Designing a minibinder for a MobQ family relaxase

The target is a MobQ family relaxase from Oscillospiraceae, or possibly one domain of that protein. Relaxases nick DNA to begin its transfer between bacteria.

Target sequence: MALYHFHVTQIKRSAGQSVVASAAYRSGEKLHSEYYGEDSDYTRKGGVVCSEILLPPQAPTEYADRETLWNAVEKAERGKKAQLAYSFDIALQNEFSMQENIALARQFLLEQFVGRGMVVDFAVHQPDKVDGGIQNPHFHVLCPIRPILPD

The binder has 67 residues and two helices.

Starting sequence: MTLEEILEAIDEFAEEVSEEFKEVIKETKEDDDDFSEEDLEILELLEEIMMALSEKLKEKAKEVFDN

Folding the sequences together gives this model.
Amino acid sequence: MALYHFHVTQIKRSAGQSVVASAAYRSGEKLHSEYYGEDSDYTRKGGVVCSEILLPPQAPTEYADRETLWNAVEKAERGKKAQLAYSFDIALQNEFSMQENIALARQFLLEQFVGRGMVVDFAVHQPDKVDGGIQNPHFHVLCPIRPILPD
Amino acid sequence: MTLEEILEAIDEFAEEVSEEFKEVIKETKEDDDDFSEEDLEILELLEEIMMALSEKLKEKAKEVFDN
């Protein structure tokens, strides 16, 4: 049984996907998609330990607001077949504490994504299942496909 | 788990990274009529970045279990 797990997928409009909805699910929030004219409300979702947007210095500071960021991404990509973001799902080990896993993930994202000028929105989930075992924490990363510039 | 077992699990993670990126590249080429060399370069960069995560996990494991 694999203890670490990695999955990468692309969030794309041709599949009927909203990156605003994806961000809302990962953060456990209610966010509104201007492109689709609808709310995605995951405020009742359990298991979200933390979420944080990491911005490079050149990015507009308003993109620290999740709804603002992902609506900007959806608006910037106009086509019906637009590819919006990469989503990374990583199961981590319980051998490190939750705080160690969060610190490692944040440092990694700062070094490898933000240091290259990329914006990331990450969340850590602790699955709350009760089969007598502690589930591995899951680390979710959303990264826009295109660089986000001040204009 | 022993350090050796953790390092083996991280090697399996790295294999999974490679397999997942092969699949997403294939799917993107099939779904996107305009898939470009630039798009491929971005995906290859992201794979390299995620391989760096496996090395960071190994460093952390050695730090926690070896000293």
């Amino acid at each position: 049984m694999a203890l670490y797990h990695f999955h990468v997928t692309q969030i794309k409009r041709s599949a009927g996907q909203s990156v605003v909805a994806s961000a809302a699910y990962r953060s456990g929030e209610k966010l509104h998609s201007e492109y689709y004219g609808e709310d995605s409300d995951y405020t009742r979702k359990g298991g979200v330990v933390c979420s944080e947007i990491l911005l490079p210095p050149q990015a507009p500071t308003e993109y620290a607001d999740r709804e603002t960021l992902w609506n900007a991404v959806e608006k910037a990509e106009r086509g019906k077949k637009a590819q919006l973001a990469y989503s990374f799902d990583i199961a981590l080990q319980n051998e490190f504490s939750m705080q160690e896993n969060i610190a490692l993930a944040r440092q990694f994202l700062l070094e490898q994504f933000v240091g290259r000028g990329m914006v990331v929105d990450f969340a850590v989930h602790q699955p709350d299942k009760v089969d007598g075992g502690i589930q591995n924490p899951h680390f979710h990363v959303l990264c826009p496909i295109r660089p986000i510039l001040p204009d | 788990m022993t350090l050796e077992e953790i390092l083996e699990a991280i090697d399996e993670f790295a294999e999974e990274v490679s397999e997942e990126f092969k699949e997403v590249i294939k799917e993107t080429k099939e779904d996107d009529d305009d898939f470009s060399e630039e798009d491929l370069e971005i995906l290859e960069l992201l794979e390299e970045i995620m391989m760096a995560l496996s090395e960071k996990l190994k460093e952390k494991a050695k730090e926690v279990f070896d000293n």

The site on the target includes a strand running from H5 to K12, further strand residues Y86, F88, I90 and F139, a loop from L92 to F96, and a helical face from E100 to R116. The binder's first helix lies mainly along the H5 strand, and its second crosses the aromatic residues and the helical face.

All structures here are predicted, and each effect comes from comparing computed interface scores, with nothing measured. Each trial modifies the reference, meaning the best design so far. Numbered positions belong to the binder, while names such as F108 belong to the target unless marked otherwise.

1. Three substitutions, E to N at position 16, I to M at position 49 and L to F at position 53, are together predicted to be neutral. In the second helix, phenylalanine keeps the leucine's contacts with I90 and F108 and also reaches F139, while methionine stays against Q112, F113 and R116 but leaves F108. In the first helix, the shorter asparagine loses the packing on H5 and the hydrogen bond to the F6 backbone. Gains and losses may cancel, and the starting design remains the reference.

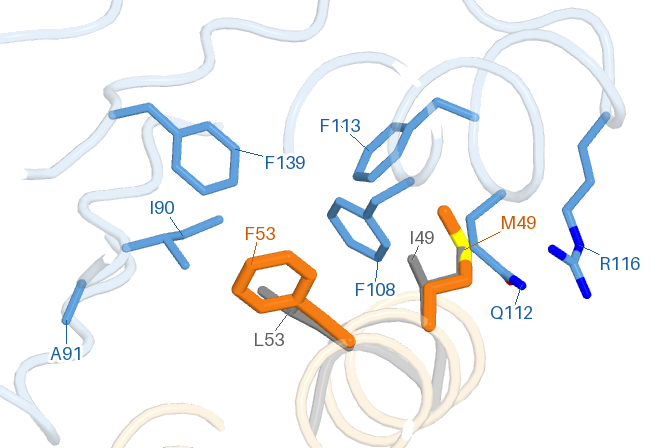
I to M at position 49 and L to F at position 53 near target I90, F108, F113 and F139, with old side chains gray, new ones orange and target residues blue. In every panel, a dashed line is a polar contact in that particular model; a bond that most other predictions lack is treated as absent in the text.

2. Changing D to W at position 31, L to W at position 46 and A to L at position 61 gives a design that is inferior by the score. Tryptophan 46 extends beyond Y86, F88 and F113 to M118 and C143, and leucine 61 settles against F96. Position 31, however, loses its salt bridge with K12. That loss or crowding around position 46 could outweigh the added hydrophobic contact, and none of the three is kept.

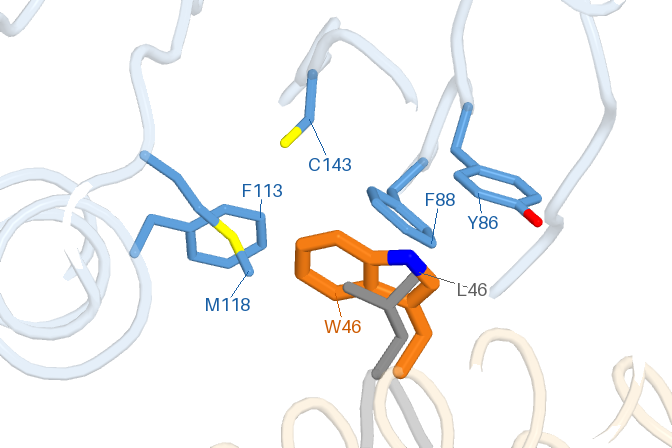
L to W at position 46, with target Y86, F88, F113, M118 and C143.

3. A to R at position 9 leaves the modelled interaction about as strong as before. Alanine rests against Y4, whereas the long arginine reaches L3 and donates a hydrogen bond to the A2 backbone. This looks like an even exchange of contacts at the target's N terminus, and the reference stands.

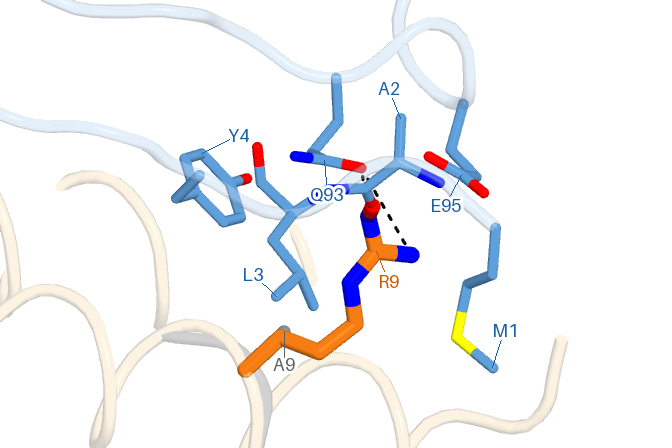
A to R at position 9, with target A2, L3, Y4, Q93 and E95.

4. For E to K at position 12, the predicted effect is negligible. Neither side chain on this part of the first helix holds a lasting contact with the target, which probably explains why reversing the charge matters so little. The substitution is not retained.

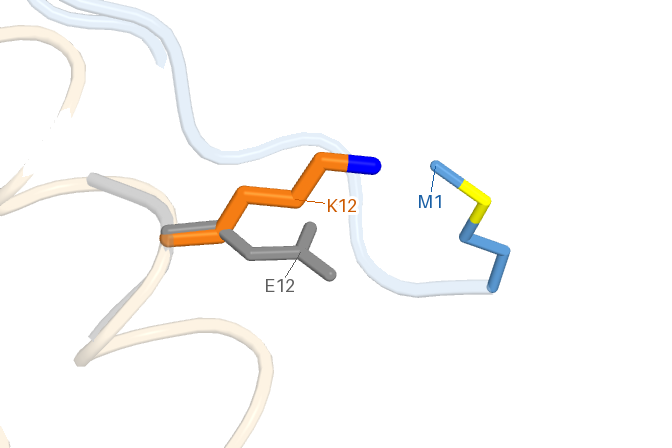
E to K at position 12, with target M1.

5. Combining A to R at position 9, I to M at position 49 and L to F at position 53 brings a predicted gain. Arginine gives up the alanine's contact with Y4 and now touches A2, hydrogen-bonds to Q93 and forms a salt bridge with E95. Phenylalanine again adds F139 to the contacts with I90 and F108, plausibly filling this hydrophobic patch better than leucine, and methionine lies against Q112, F113 and R116. Arginine alone is neutral in trial 3, as are the other two alongside asparagine 16 in trial 1, so the credit goes to the combination. All three are carried into the new reference.

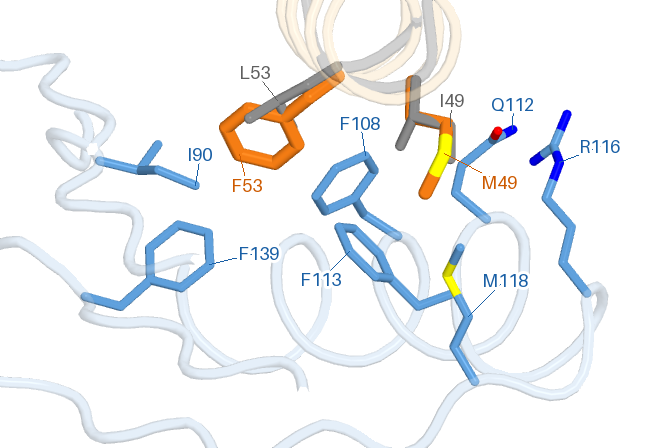
I to M at position 49 and L to F at position 53, with target I90, F108, Q112, F113, R116 and F139.

6. L to F at position 57 is predicted to be deleterious. The reference leucine, in the second helix, only grazes Q93, F96 and L104. Phenylalanine presses against all three and against A91 and L92 as well, so the amount of contact does not explain the result. One possibility is that a bulky ring covers polar groups in this loop without offering them hydrogen bonds. Leucine stays.

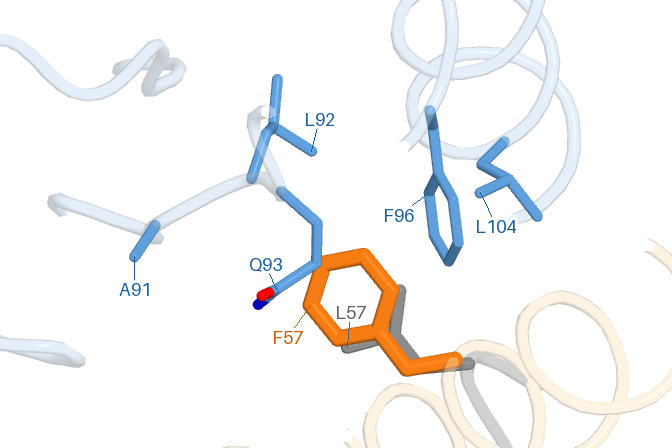
L to F at position 57, with target A91, L92, Q93, F96 and L104.

7. With R to W at position 9, E to Y at position 16 and L to E at position 45, the modelled interaction gets weaker. Tryptophan touches A91 but gives up the arginine's bonds to Q93 and E95. Tyrosine packs against Y4 and F6, which glutamate 16 hardly reaches in the reference, and position 45 swaps packing on R116 for a salt bridge with it. The lost polar bonds may contribute, but the three effects cannot be separated, and the set is dropped.

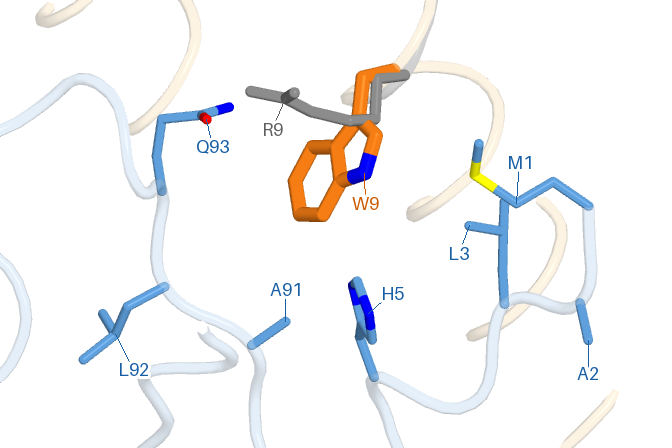
R to W at position 9, with target A2, A91, L92 and Q93.

8. R to Q at position 9, E to K at position 16 and T to L at position 28 produce no clear predicted change. Glutamine lies against the target's M1 and A2, without the bonds to Q93 and E95. Lysine gains contact with F6 and leucine with Q10, while binder E20 loses its hydrogen bond to the V8 backbone. The arginine's salt bridge thus appears dispensable in this setting, perhaps because new packing compensates. The reference is unchanged.

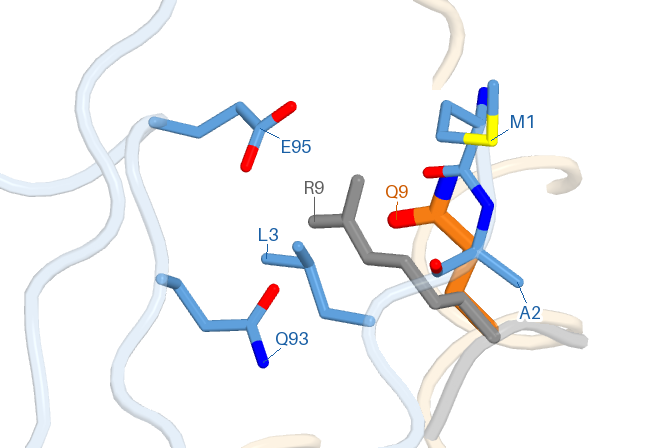
R to Q at position 9, with target M1, A2, Q93 and E95.

9. E to A at position 20, F to D at position 53 and K to E at position 60 cause a large predicted loss. The binder can no longer be placed with confidence, so only the old contacts can guide us. Glutamate 20 hydrogen-bonds to H7 and the V8 backbone, which an alanine side chain cannot do. Aspartate would put a charge among I90, F108 and F139, and glutamate 60 would face E100, the lysine's former salt-bridge partner. Any of these could be costly, and all are discarded.

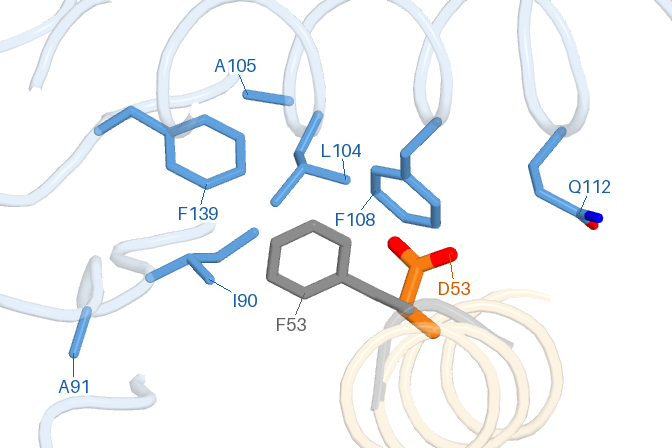
F to D at position 53, laid onto the reference pose, with target I90, L104, F108 and F139.

10. The predicted effect of E to F at position 20, V to N at position 24 and D to Q at position 31 is strongly negative. Phenylalanine touches F6 and V8 but cannot make the glutamate's hydrogen bonds. Asparagine loses the valine's packing on V8, and glutamine loses the salt bridge with K12. Binder M50 also slips away from F88 and F113. Removing several anchors along one strand seems to disturb both helices, and the reference is kept.

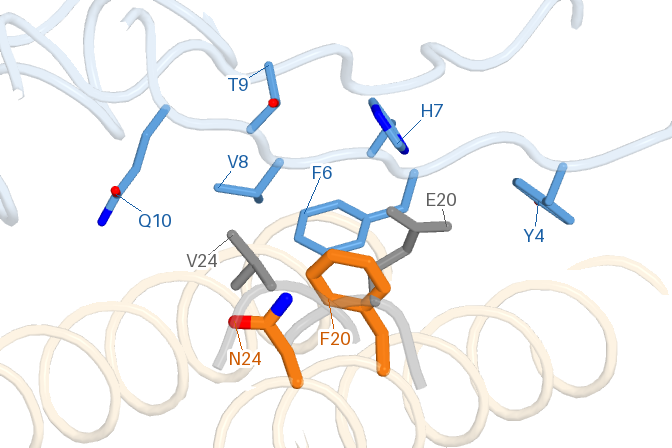
E to F at position 20 and V to N at position 24, with target F6, H7, V8, T9 and Q10.

11. A variant with M to F at position 1, E to P at position 27 and A to I at position 52 is inferior by the score. Local contacts say little: position 1 still skims E95, position 27 stays clear of the target, and position 52 still touches Q112. Elsewhere, binder D33 pairs with K81, but binder D31 loses K12 and binder K56 leaves L104 and F108. Proline lacks a backbone NH and may distort the first helix, although it is not tested alone. Nothing is carried forward.

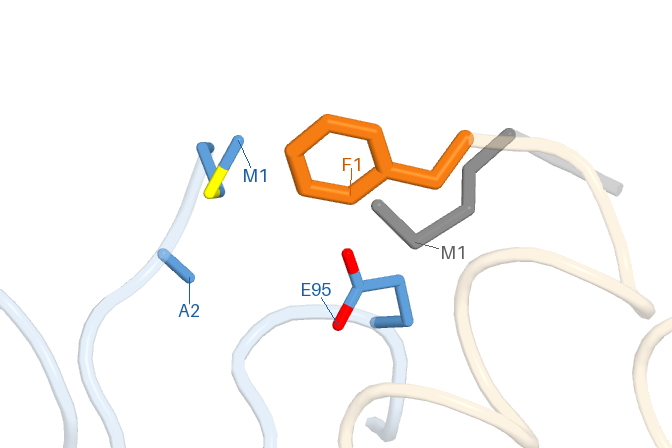
M to F at position 1, with target M1, A2 and E95.

12. L to D at position 57 makes the modelled interaction much weaker, and no reliable binding arrangement emerges. Since leucine makes only light contact with Q93, F96 and L104, lost packing is unlikely to be the whole cause. More plausibly, a short, negatively charged side chain is partly shielded from water here without a compensating partner. It is not adopted.

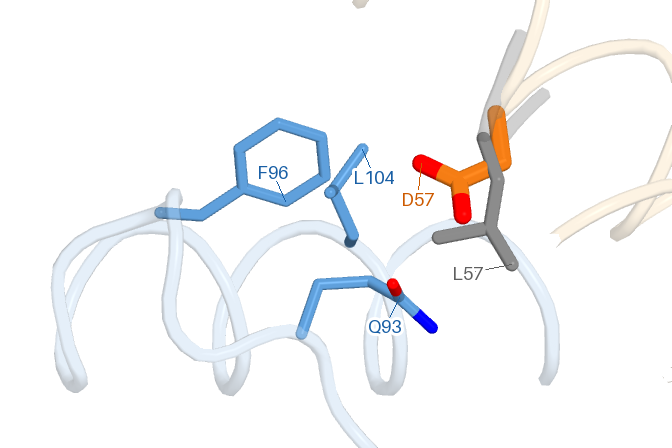
L to D at position 57, laid onto the reference pose, with target Q93, F96 and L104.

13. E to Q at position 27 is predicted to be neutral, so glutamate stays. Neither residue engages the target consistently. Both are comfortable in a helix, and the charge at this position appears unimportant.

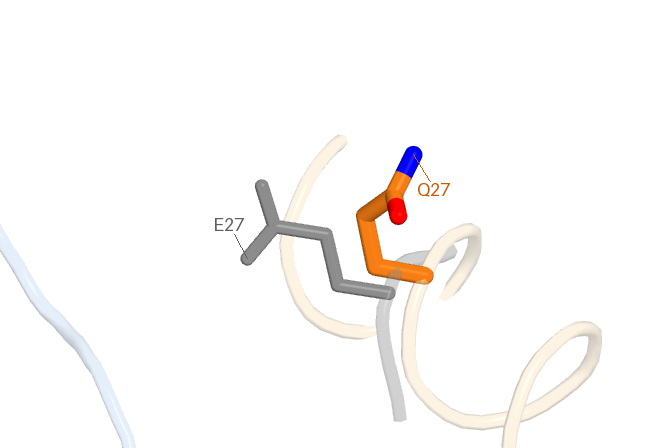
E to Q at position 27, with no target residue close enough to be drawn.

14. Substituting T to G at position 28, L to Y at position 45 and K to R at position 56 results in a predicted loss. Tyrosine keeps the contact with R116 and adds a hydrogen bond to the Q112 backbone, though binder M49 no longer touches R116. Arginine preserves the salt bridge with E111 and the packing on F108 but gives up L104 and Q107. Glycine loses the threonine's faint contacts and may loosen the first helix, where binder D31 parts from K12. The cause cannot be narrowed to one substitution, and the reference holds.

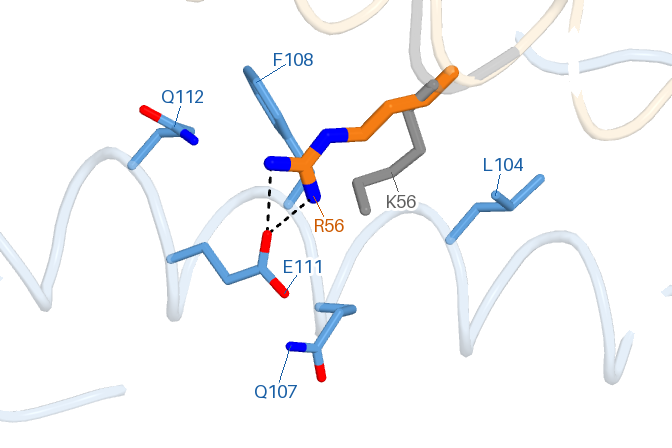
K to R at position 56, with target L104, Q107, F108, E111 and Q112.

15. L to M at position 43 is about level with the reference by the score. Both side chains rest against Y86, suggesting that either of these similarly sized hydrophobic residues can cover the ring. Leucine is retained.

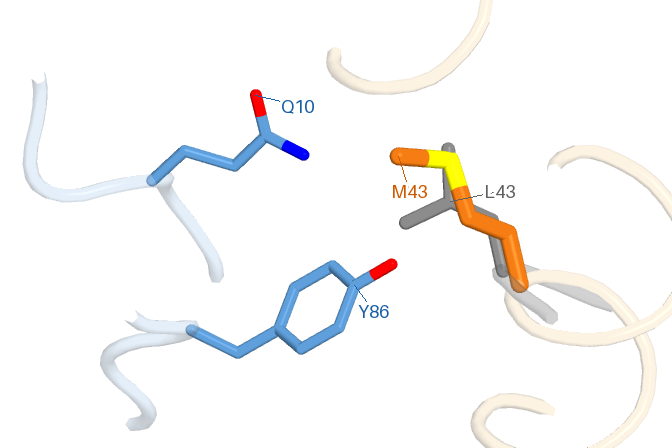
L to M at position 43, with target Q10 and Y86.

16. V to Y at position 17, L to S at position 57 and K to R at position 60 have no appreciable predicted effect. Tyrosine contacts F6 as valine does, and serine lightly brushes F96 and L104. Arginine keeps F96 but loses L104 and the salt bridge with E100. Binder I6 gains contact with Q93 and F96, while binder F13 and M50 lose some packing. The set is not kept, but it shows that a small, uncharged polar residue can be tolerated at position 57.

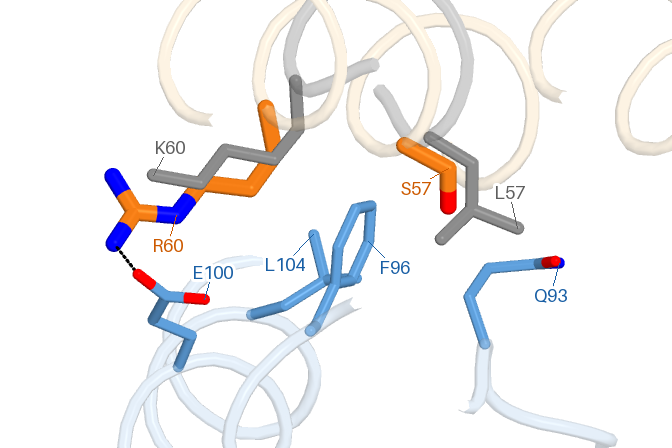
K to R at position 60 and L to S at position 57, with target Q93, F96, E100 and L104.

17. For R to Y at position 9, E to Q at position 16 and F to M at position 53, the predicted effect is negative. Tyrosine touches the target's M1 and forfeits the bonds to Q93 and E95. Glutamine packs on H5 and F6 and hydrogen-bonds to the F6 backbone, while methionine keeps I90, F108 and F139 and adds L104. An aromatic residue at position 9 may fit poorly, as in trial 7, or flexible methionine may serve less well than a rigid ring. None is retained.

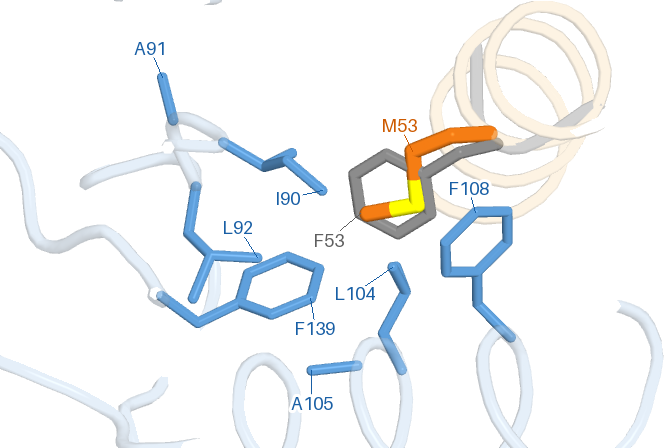
F to M at position 53, with target I90, L104, F108 and F139.

18. L to Q at position 57 is predicted to be beneficial. Where leucine only grazes the surface, glutamine packs against Q93 and hydrogen-bonds to both Q93 and the A91 backbone. Nearby, binder F53 gains contact with L92 and binder K56 forms a hydrogen bond to Q107. The loop seems to favor an uncharged polar group with enough reach, a reading consistent with the losses for phenylalanine and aspartate and the tolerance of the shorter serine. This variant becomes the reference.

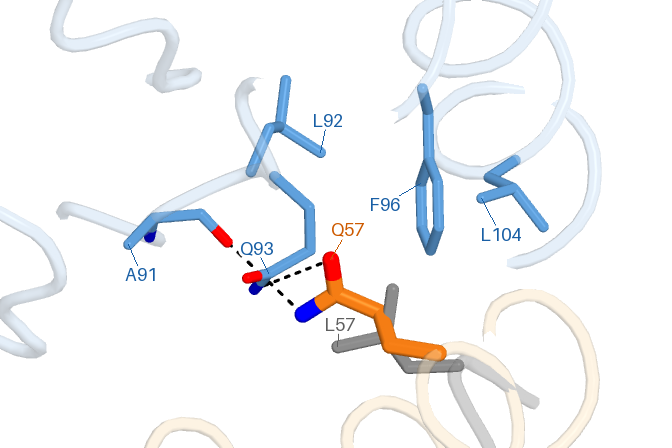
L to Q at position 57, with target A91, L92, Q93, F96 and L104.

The best design overall comes from trial 18 and carries A to R at position 9, I to M at position 49, L to F at position 53 and L to Q at position 57. It is far superior to the start by the score, and its interface is predicted with confidence.

Final sequence: MTLEEILERIDEFAEEVSEEFKEVIKETKEDDDDFSEEDLEILELLEEMMMAFSEKQKEKAKEVFDN

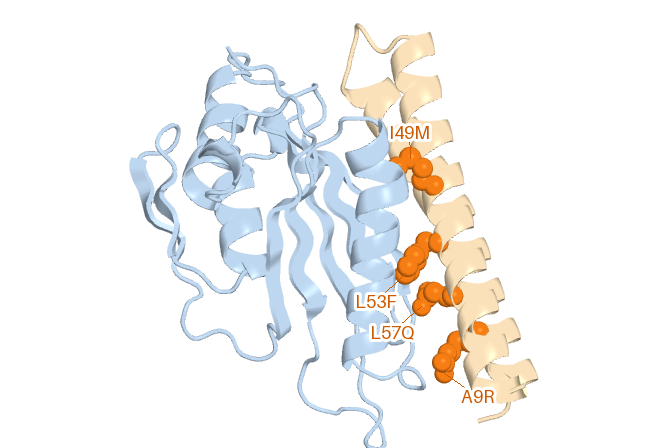
The whole final complex, with the target pale blue, the binder pale orange and the side chains that differ from the start as orange spheres.

Against this target, the predictions favor a hydrophobic center with well-placed polar groups around it. In the second helix, leucines 43 and 46, methionines 49 and 50 and phenylalanine 53 cover Y86, F88, I90, F108, F113 and F139. In the first, hydrophobic positions 13, 17, 21 and 24 follow the strand around F6 and V8. Several of these roles rest on modelled contacts alone.

The clearest preference is for glutamine at position 57, bonding to A91 and Q93. Arginine 9, facing Q93 and E95, is favored in combination with methionine 49 and phenylalanine 53. The favored design also keeps glutamate 20 at H7 and V8, aspartate 31 at K12, and lysines 56 and 60 at E111 and E100, although the last salt bridge can be lost without a net predicted cost. Positions 12 and 27 tolerate the charge changes tried.

The predictions argue most directly against phenylalanine or aspartate at position 57. With less certainty, since these changes come in groups, they discourage a charge at position 53, aromatic residues at position 9, tryptophan at position 46, proline or glycine in the first helix, and stripping the anchors at positions 20, 24 and 31.